# Substitutions in a minibinder against a DUF2383 domain-containing protein

The target was a DUF2383 domain-containing protein from Bacteroidota.

Target sequence: MEKNTIDNLNIALTKILDLREAYNELSNTSHKELSEKLKEFAENAKSEAENLTKSISDFGGEVETSERHTDQNAISWVSRPLPNADDVDEVVEFLIKGEKRREEELNEKFSGKDTEREVKNLFMKYKEQNESNLVYLQSVKDSLEKAN

Starting binder sequence: MARLRGREVAGLSSEELFDLVVALHLRRRKFIRQLYEVSRRRGDQAIFDETLARYRAAETDEERIAIEREFRRRYV

In silico complex, binder last:
């Protein structure tokens, strides 16, 4: 397994762990449907992170979640304080930004012709979950705007 | 061979490795948020930019821990 591929997997691991923490913390919202869905997203993110950790190790790589594997835009998102969980508009906007940053990374780093097929299979699975999360979050945002 | 923090962690189950990965990640995020909070409270972006650059350049977890300790001693 190429070193660049291991680095990209560690970047993905770092980002999904950041999203998992946000989903966990913001699932404390009083908005019941959103709370249940964010707990589901957090559990899915945990499973993805477990799989990435195992895959990196199985590929003979070093598992590492340092800031060395996080680009500047992702650091800007993780360094900000989380919104108040009951401020549903801000929660949804914050999570959409986080998932869109993950979408950009998945598209940039794992869709190339030189990416190993086993890694591409992981990427396609994680991209599907990322898109599903964004569809739901966008639907909540649209619903909040309609209620105005 | 499983590796974490720049060294081999032979003998860990997948679950134990993941638990360690999560613990290290949470320490990192706690520090980054503390760094952000301090820099904003002091109105000094250079504190954030310079400390983060050192933190990103660190090659070992020991180096990162030393940066965290120095920061807390100086600003907290």

All structures and changes in binding described here were computational predictions, not laboratory measurements.

## Design 1: A2Y

Substituting A2Y in the binder's N-terminal strand left predicted affinity essentially unchanged. Alanine had only grazed target S57, and tyrosine made similarly marginal contact with target V63. The larger ring apparently found little useful surface, and the starting binder remained the parent sequence.

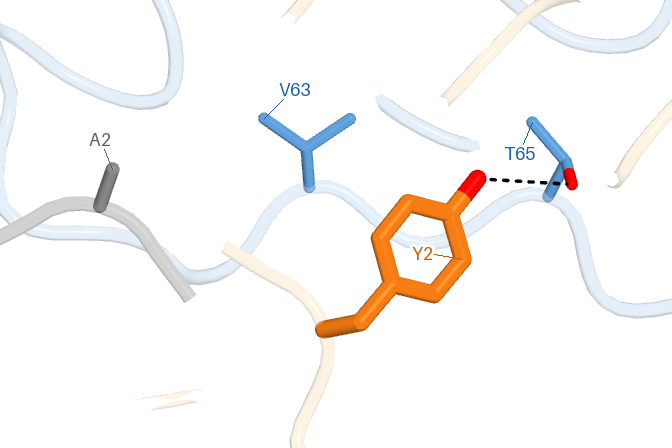
A2Y near target V63 and T65, with the old binder superimposed on the new pose, the old side chain in gray, the new one in orange and target residues in blue. Each close-up shows one of several predicted models, with close polar atoms joined by dashes; the description keeps to bonds found in a majority of the models.

## Design 2: R29E

R29E, in the binder's first helix, gave a poorer predicted binder and was not kept. Arginine had formed salt bridges with target D18 and E21 and lain against V78. Glutamate still touched E21 and V78, but placed a negative charge beside both acidic residues. Turning attraction into repulsion probably accounted for the decrease.

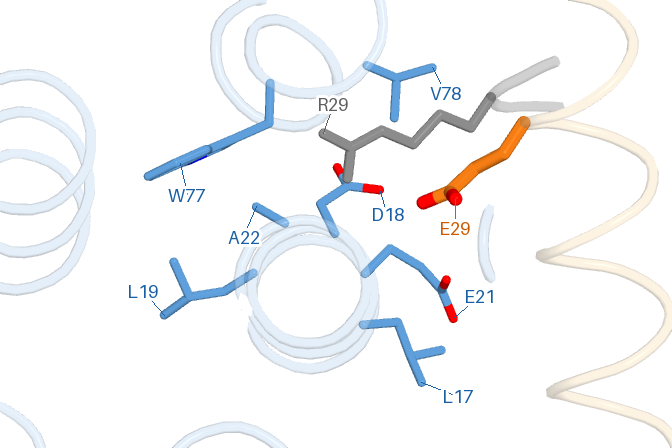
R29E among target D18, E21 and V78.

## Design 3: R3A

With R3A in its strand, the binder was predicted to bind about as well as before. Arginine had rested against target E62, and its backbone had hydrogen-bonded to that of target V63. Alanine made no persistent contact, which suggested that these interactions contributed little in this background. The parent sequence kept R3.

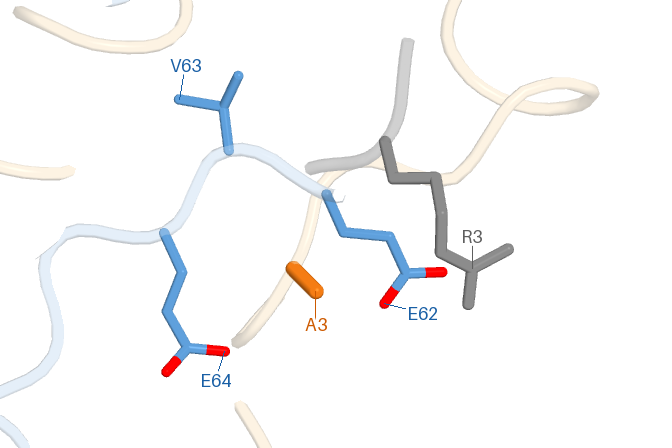
R3A beside target E62, V63 and E64, with the old binder superimposed on the new pose.

## Design 4: S14D

Predicted affinity increased with S14D in the first helix. Serine had scarcely reached target K54, whereas aspartate lay against it and formed a salt bridge. Elsewhere, binder R5 and R28 gained hydrogen bonds to the backbone of target V63 and T65, respectively. Pairing a carboxylate with the lysine was the most direct explanation, though these other bonds may have helped. S14D became part of the parent sequence.

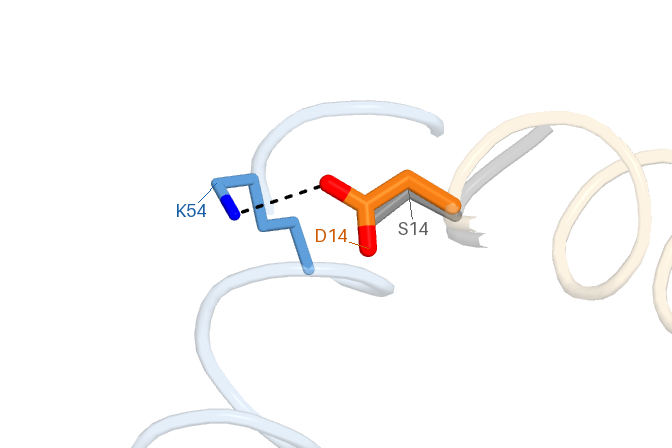
S14D next to target K54.

## Design 5: E59L

The loop substitution E59L made no appreciable difference to predicted affinity. Glutamate had no lasting contact with the target, and leucine only brushed target R68. The position seemed too peripheral for the change from charged to nonpolar to matter, and E59 was retained.

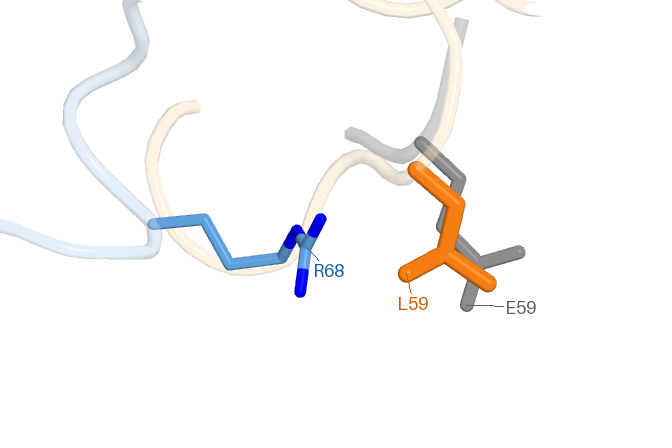
E59L near target R68.

## Design 6: R5F

R5F, in the loop following the strand, produced a better predicted binder. Arginine had formed a salt bridge with target E64 but also sat near the positive charge of target R68. Phenylalanine kept the backbone hydrogen bond to target V63, added one from its backbone to E62, and lay across V63, E64 and T65. Binder R28 now formed a salt bridge with target E64, and binder H25 gained a hydrogen bond to target T65.

Broader packing and relief of charge repulsion plausibly outweighed the lost ion pair, especially as another arginine engaged the same glutamate. The parent sequence now carried S14D and R5F.

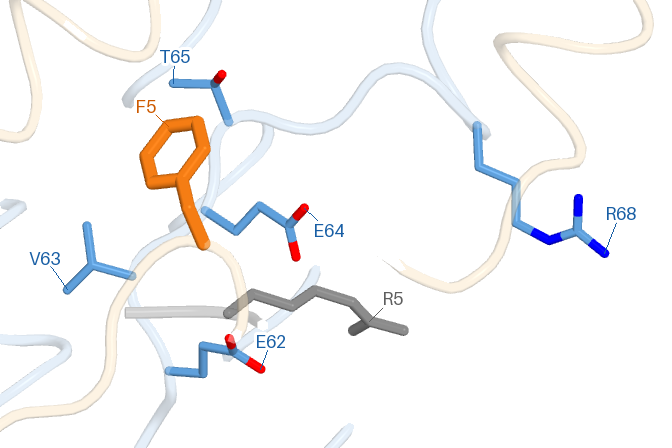
R5F alongside target E62, V63, E64, T65 and R68.

## Design 7: H25W

Predicted affinity decreased sharply with H25W in the first helix, and the substitution was rejected. Histidine had contacted target L17 and hydrogen-bonded to both D18 and T65. Tryptophan kept the bond to D18 and reached target E21, but lost the bond to T65. Its bulk may also have disturbed neighboring interactions, since binder F5 lost its packing against target V63, and binder R28 its packing against target E64.

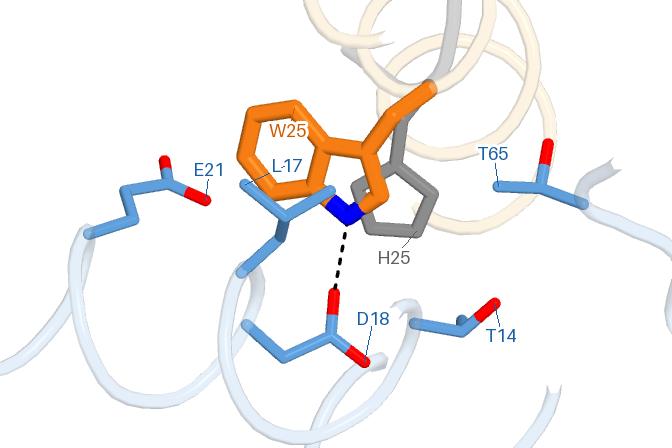
H25W surrounded by target T14, L17, D18, E21 and T65.

## Design 8: L4G

The design carrying L4G in the strand was predicted to bind worse. Leucine had rested on target V63, while glycine made no stable contact. Binder R3 also lost its interactions with target E62 and V63. Glycine removes the side chain and frees the backbone, so it probably both reduced packing and loosened the strand. L4 was retained.

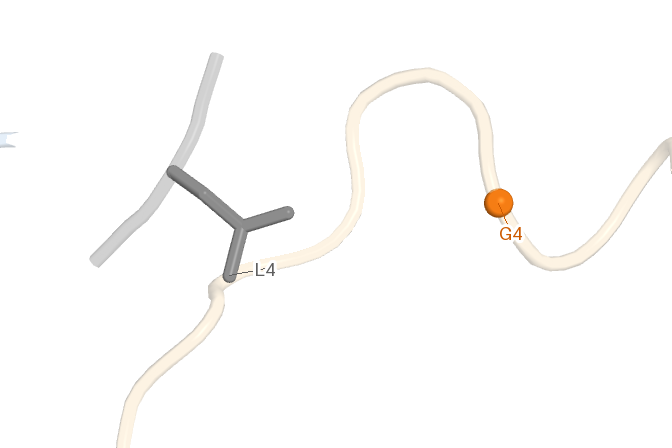
L4G with the old binder superimposed on the new pose and no target residue close enough to be drawn.

## Design 9: H25F

H25F made the design a much poorer predicted binder and was not adopted. Phenylalanine contacted target L17, D18 and T65, but its ring could not replace histidine's hydrogen bonds to D18 and T65. Binder R28 also lost its salt bridge with target E64. Together with H25W, this suggested that aromatic packing was insufficient here, and that the site favored a compact polar ring able to bond to both partners.

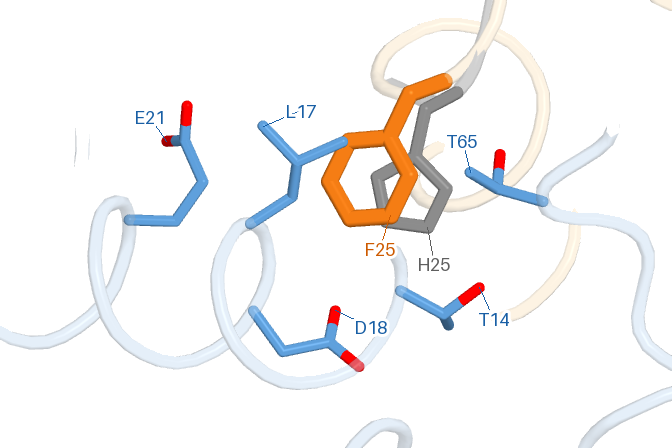
H25F surrounded by target T14, L17, D18, E21 and T65.

## Design 10: F18W

A large decrease in predicted affinity followed F18W in the first helix. Phenylalanine had nestled among target L17, K46, A49 and E50, where even the charged residues offer nonpolar stems. Tryptophan kept these neighbors and also reached target R20, so the contacts alone did not explain the size of the decrease. The larger ring may have fitted the site poorly. F18 stayed in the parent sequence.

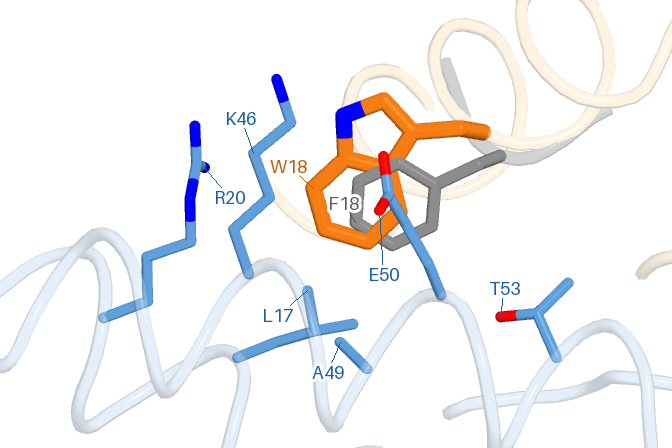
F18W among target L17, R20, K46, A49, E50 and T53.

## Design 11: A2L

The strand substitution A2L decreased predicted affinity and was discarded. Like alanine, leucine only skimmed target S57, and the contacts offered no explanation. Size alone was an unlikely cause, because tyrosine had been tolerated here, although in the starting sequence.

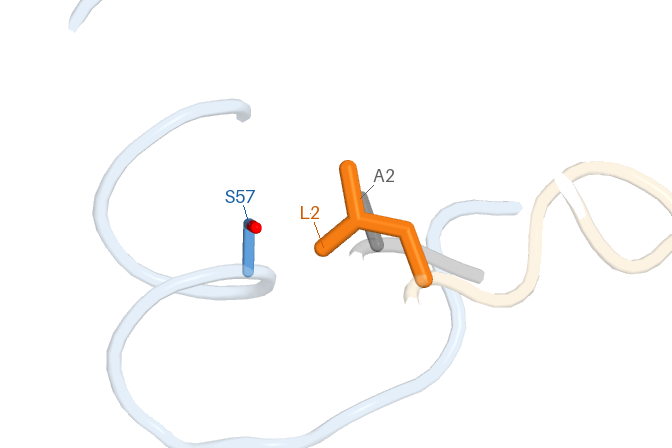
A2L near target S57.

## Design 12: V21M

With V21M in its first helix, the binder was predicted to bind worse. Valine had contacted target V63, and methionine extended to target L17 as well. However, binder R3 and F5 both lost their backbone hydrogen bonds to V63. The longer side chain may have shifted this target segment away from the binder's strand, so that added packing came at the cost of backbone pairing. V21 was kept.

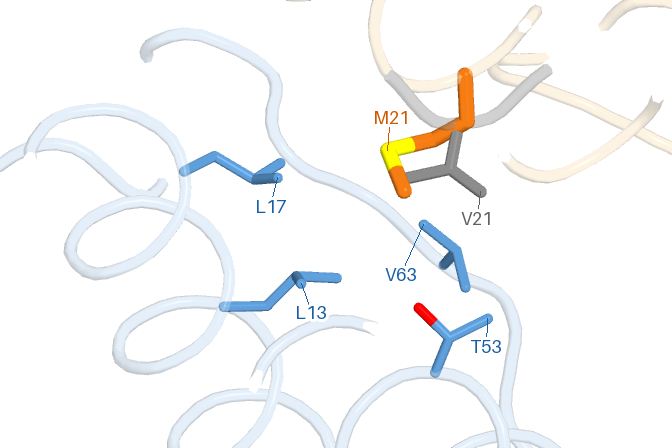
V21M among target L13, L17, T53 and V63.

## Design 13: F48M

F48M, in the second helix, yielded a poorer predicted binder and was not carried forward. Phenylalanine had leaned on target S79, whereas methionine had no consistent target partner. Binder I32 also lost its packing against S79, and binder L52 its packing against target I75. The rigid ring probably supported this cluster better than a flexible chain did.

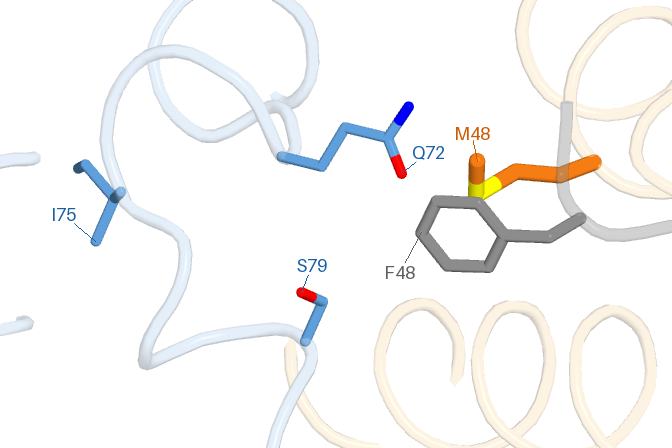
F48M near target Q72, I75 and S79.

## Design 14: F5Q

Predicted affinity fell when the binder loop received F5Q. Glutamine preserved the backbone hydrogen bonds to target E62 and V63, but packed only against E64, where phenylalanine had also covered V63 and T65. The hydrogen bond from binder H25 to target T65 disappeared, as did the salt bridge from binder R28 to target E64. This suggested that the ring's packing mattered beyond the removal of arginine's charge, and F5 was retained.

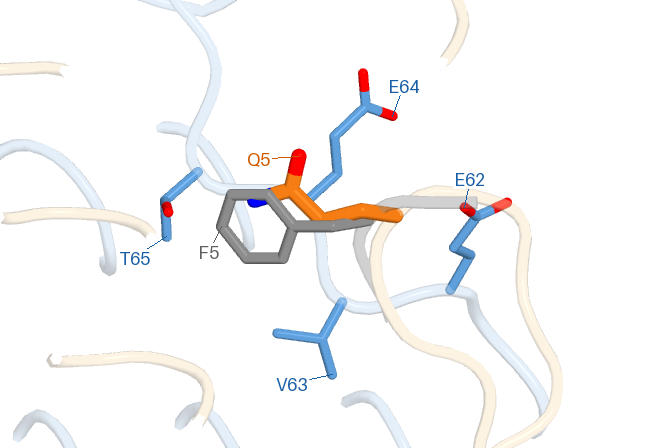
F5Q alongside target E62, V63, E64 and T65.

## Design 15: R64Q

The design with R64Q in the third helix was predicted to bind worse than the parent sequence and was set aside. Binder R64 had formed a salt bridge with target E64, while the shorter, neutral glutamine made only glancing contact with target S66 and E67. Loss of the charge pair was the likely cause, perhaps compounded by reduced packing of binder F5 against the same target loop.

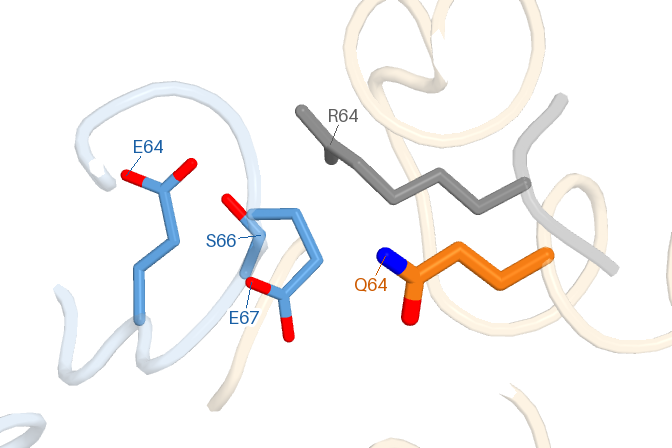
Binder R64Q near target E64, S66 and E67.

## Design 16: F5E

F5E gave a poorer predicted binder, leaving the parent sequence unchanged. Glutamate kept the backbone hydrogen bonds to target E62 and V63 and added hydrogen bonding to T65, but lost the ring's packing against V63 and T65. Binder H25 again lost its bond to target T65. A negative charge may have been unwelcome beside this acidic loop, but reduced packing better explained why arginine, glutamine and glutamate all ranked below phenylalanine.

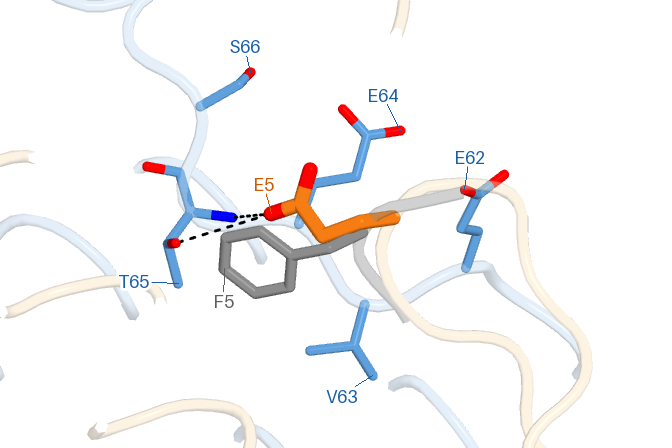
F5E alongside target E62, V63, E64, T65 and S66.

## Design 17: G6K

Introducing G6K into the same binder loop decreased predicted affinity. Glycine's backbone had hydrogen-bonded to target E62. Lysine formed a salt bridge with E62 instead, while binder R3 lost its own salt bridge to that residue and its backbone bond to target V63. The new ion pair thus replaced an existing one, and the loop may have needed a conformation more accessible to glycine. G6 was kept.

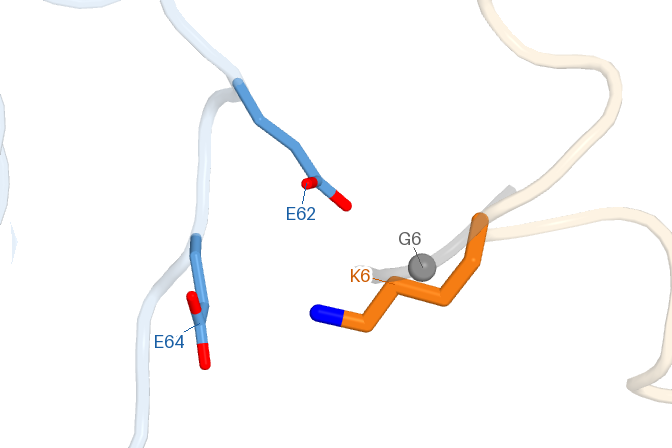
G6K near target E62 and E64.

## Design 18: L26K

With L26K in the first helix, the binder was predicted to bind far worse, and the substitution was dropped. Leucine had lightly touched target E21. Lysine made fuller contact without forming a salt bridge, and binder R28 lost its packing against target E64. These modest changes did not account for so large a decrease.

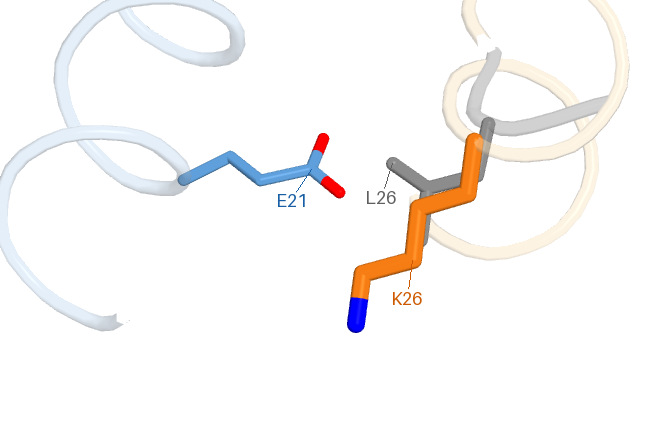
L26K next to target E21.

## The final sequence and the target's preferences

The best of the series was design 6, which combined S14D and R5F. It was predicted to bind far better than the starting binder, and its interface was modelled with confidence.

Final binder sequence: MARLFGREVAGLSDEELFDLVVALHLRRRKFIRQLYEVSRRRGDQAIFDETLARYRAAETDEERIAIEREFRRRYV

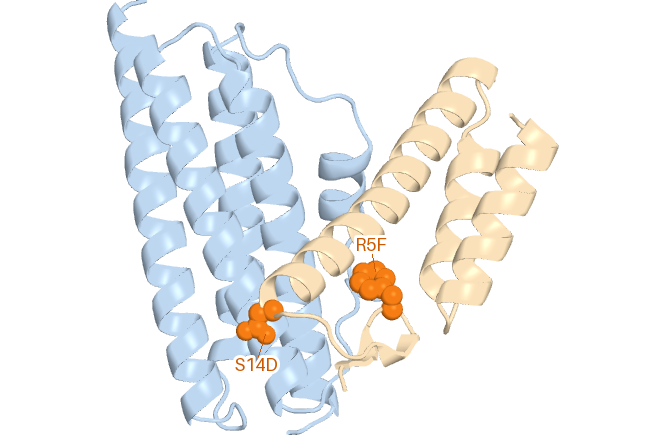
The final complex, with the target in pale blue, the binder in pale orange and the side chains changed by S14D and R5F as orange spheres.

The predictions favored a first helix with closely fitted side chains: phenylalanine at binder position 18 against target L17, K46, A49 and E50, valine at 21 against target V63, and histidine at 25 between target D18 and T65. Around these, they favored complementary charges, with binder D14 facing target K54, binder R29 facing the acidic patch around target D18, and binder R64 facing target E64.

Along the target loop from E62 to T65, the preferred binder combined backbone hydrogen bonds with leucine at position 4, a phenyl ring at 5 and glycine at 6. Near target I75 and S79, it offered the nonpolar cluster of I32, F48 and L52. Binder positions 3 and 59 tolerated the substitutions tried.

The predictions argued against larger side chains at binder positions 18, 21 and 25, polar ones at 5, an acid at 29, lysine at 6 or 26, and leucine at 2. They also disfavored removing the side chain at 4, the ring at 48 or the charge at 64. Overall, they favored adding charge pairs and packing where the close fit of the first helix and the backbone pairing with target V63 could be preserved.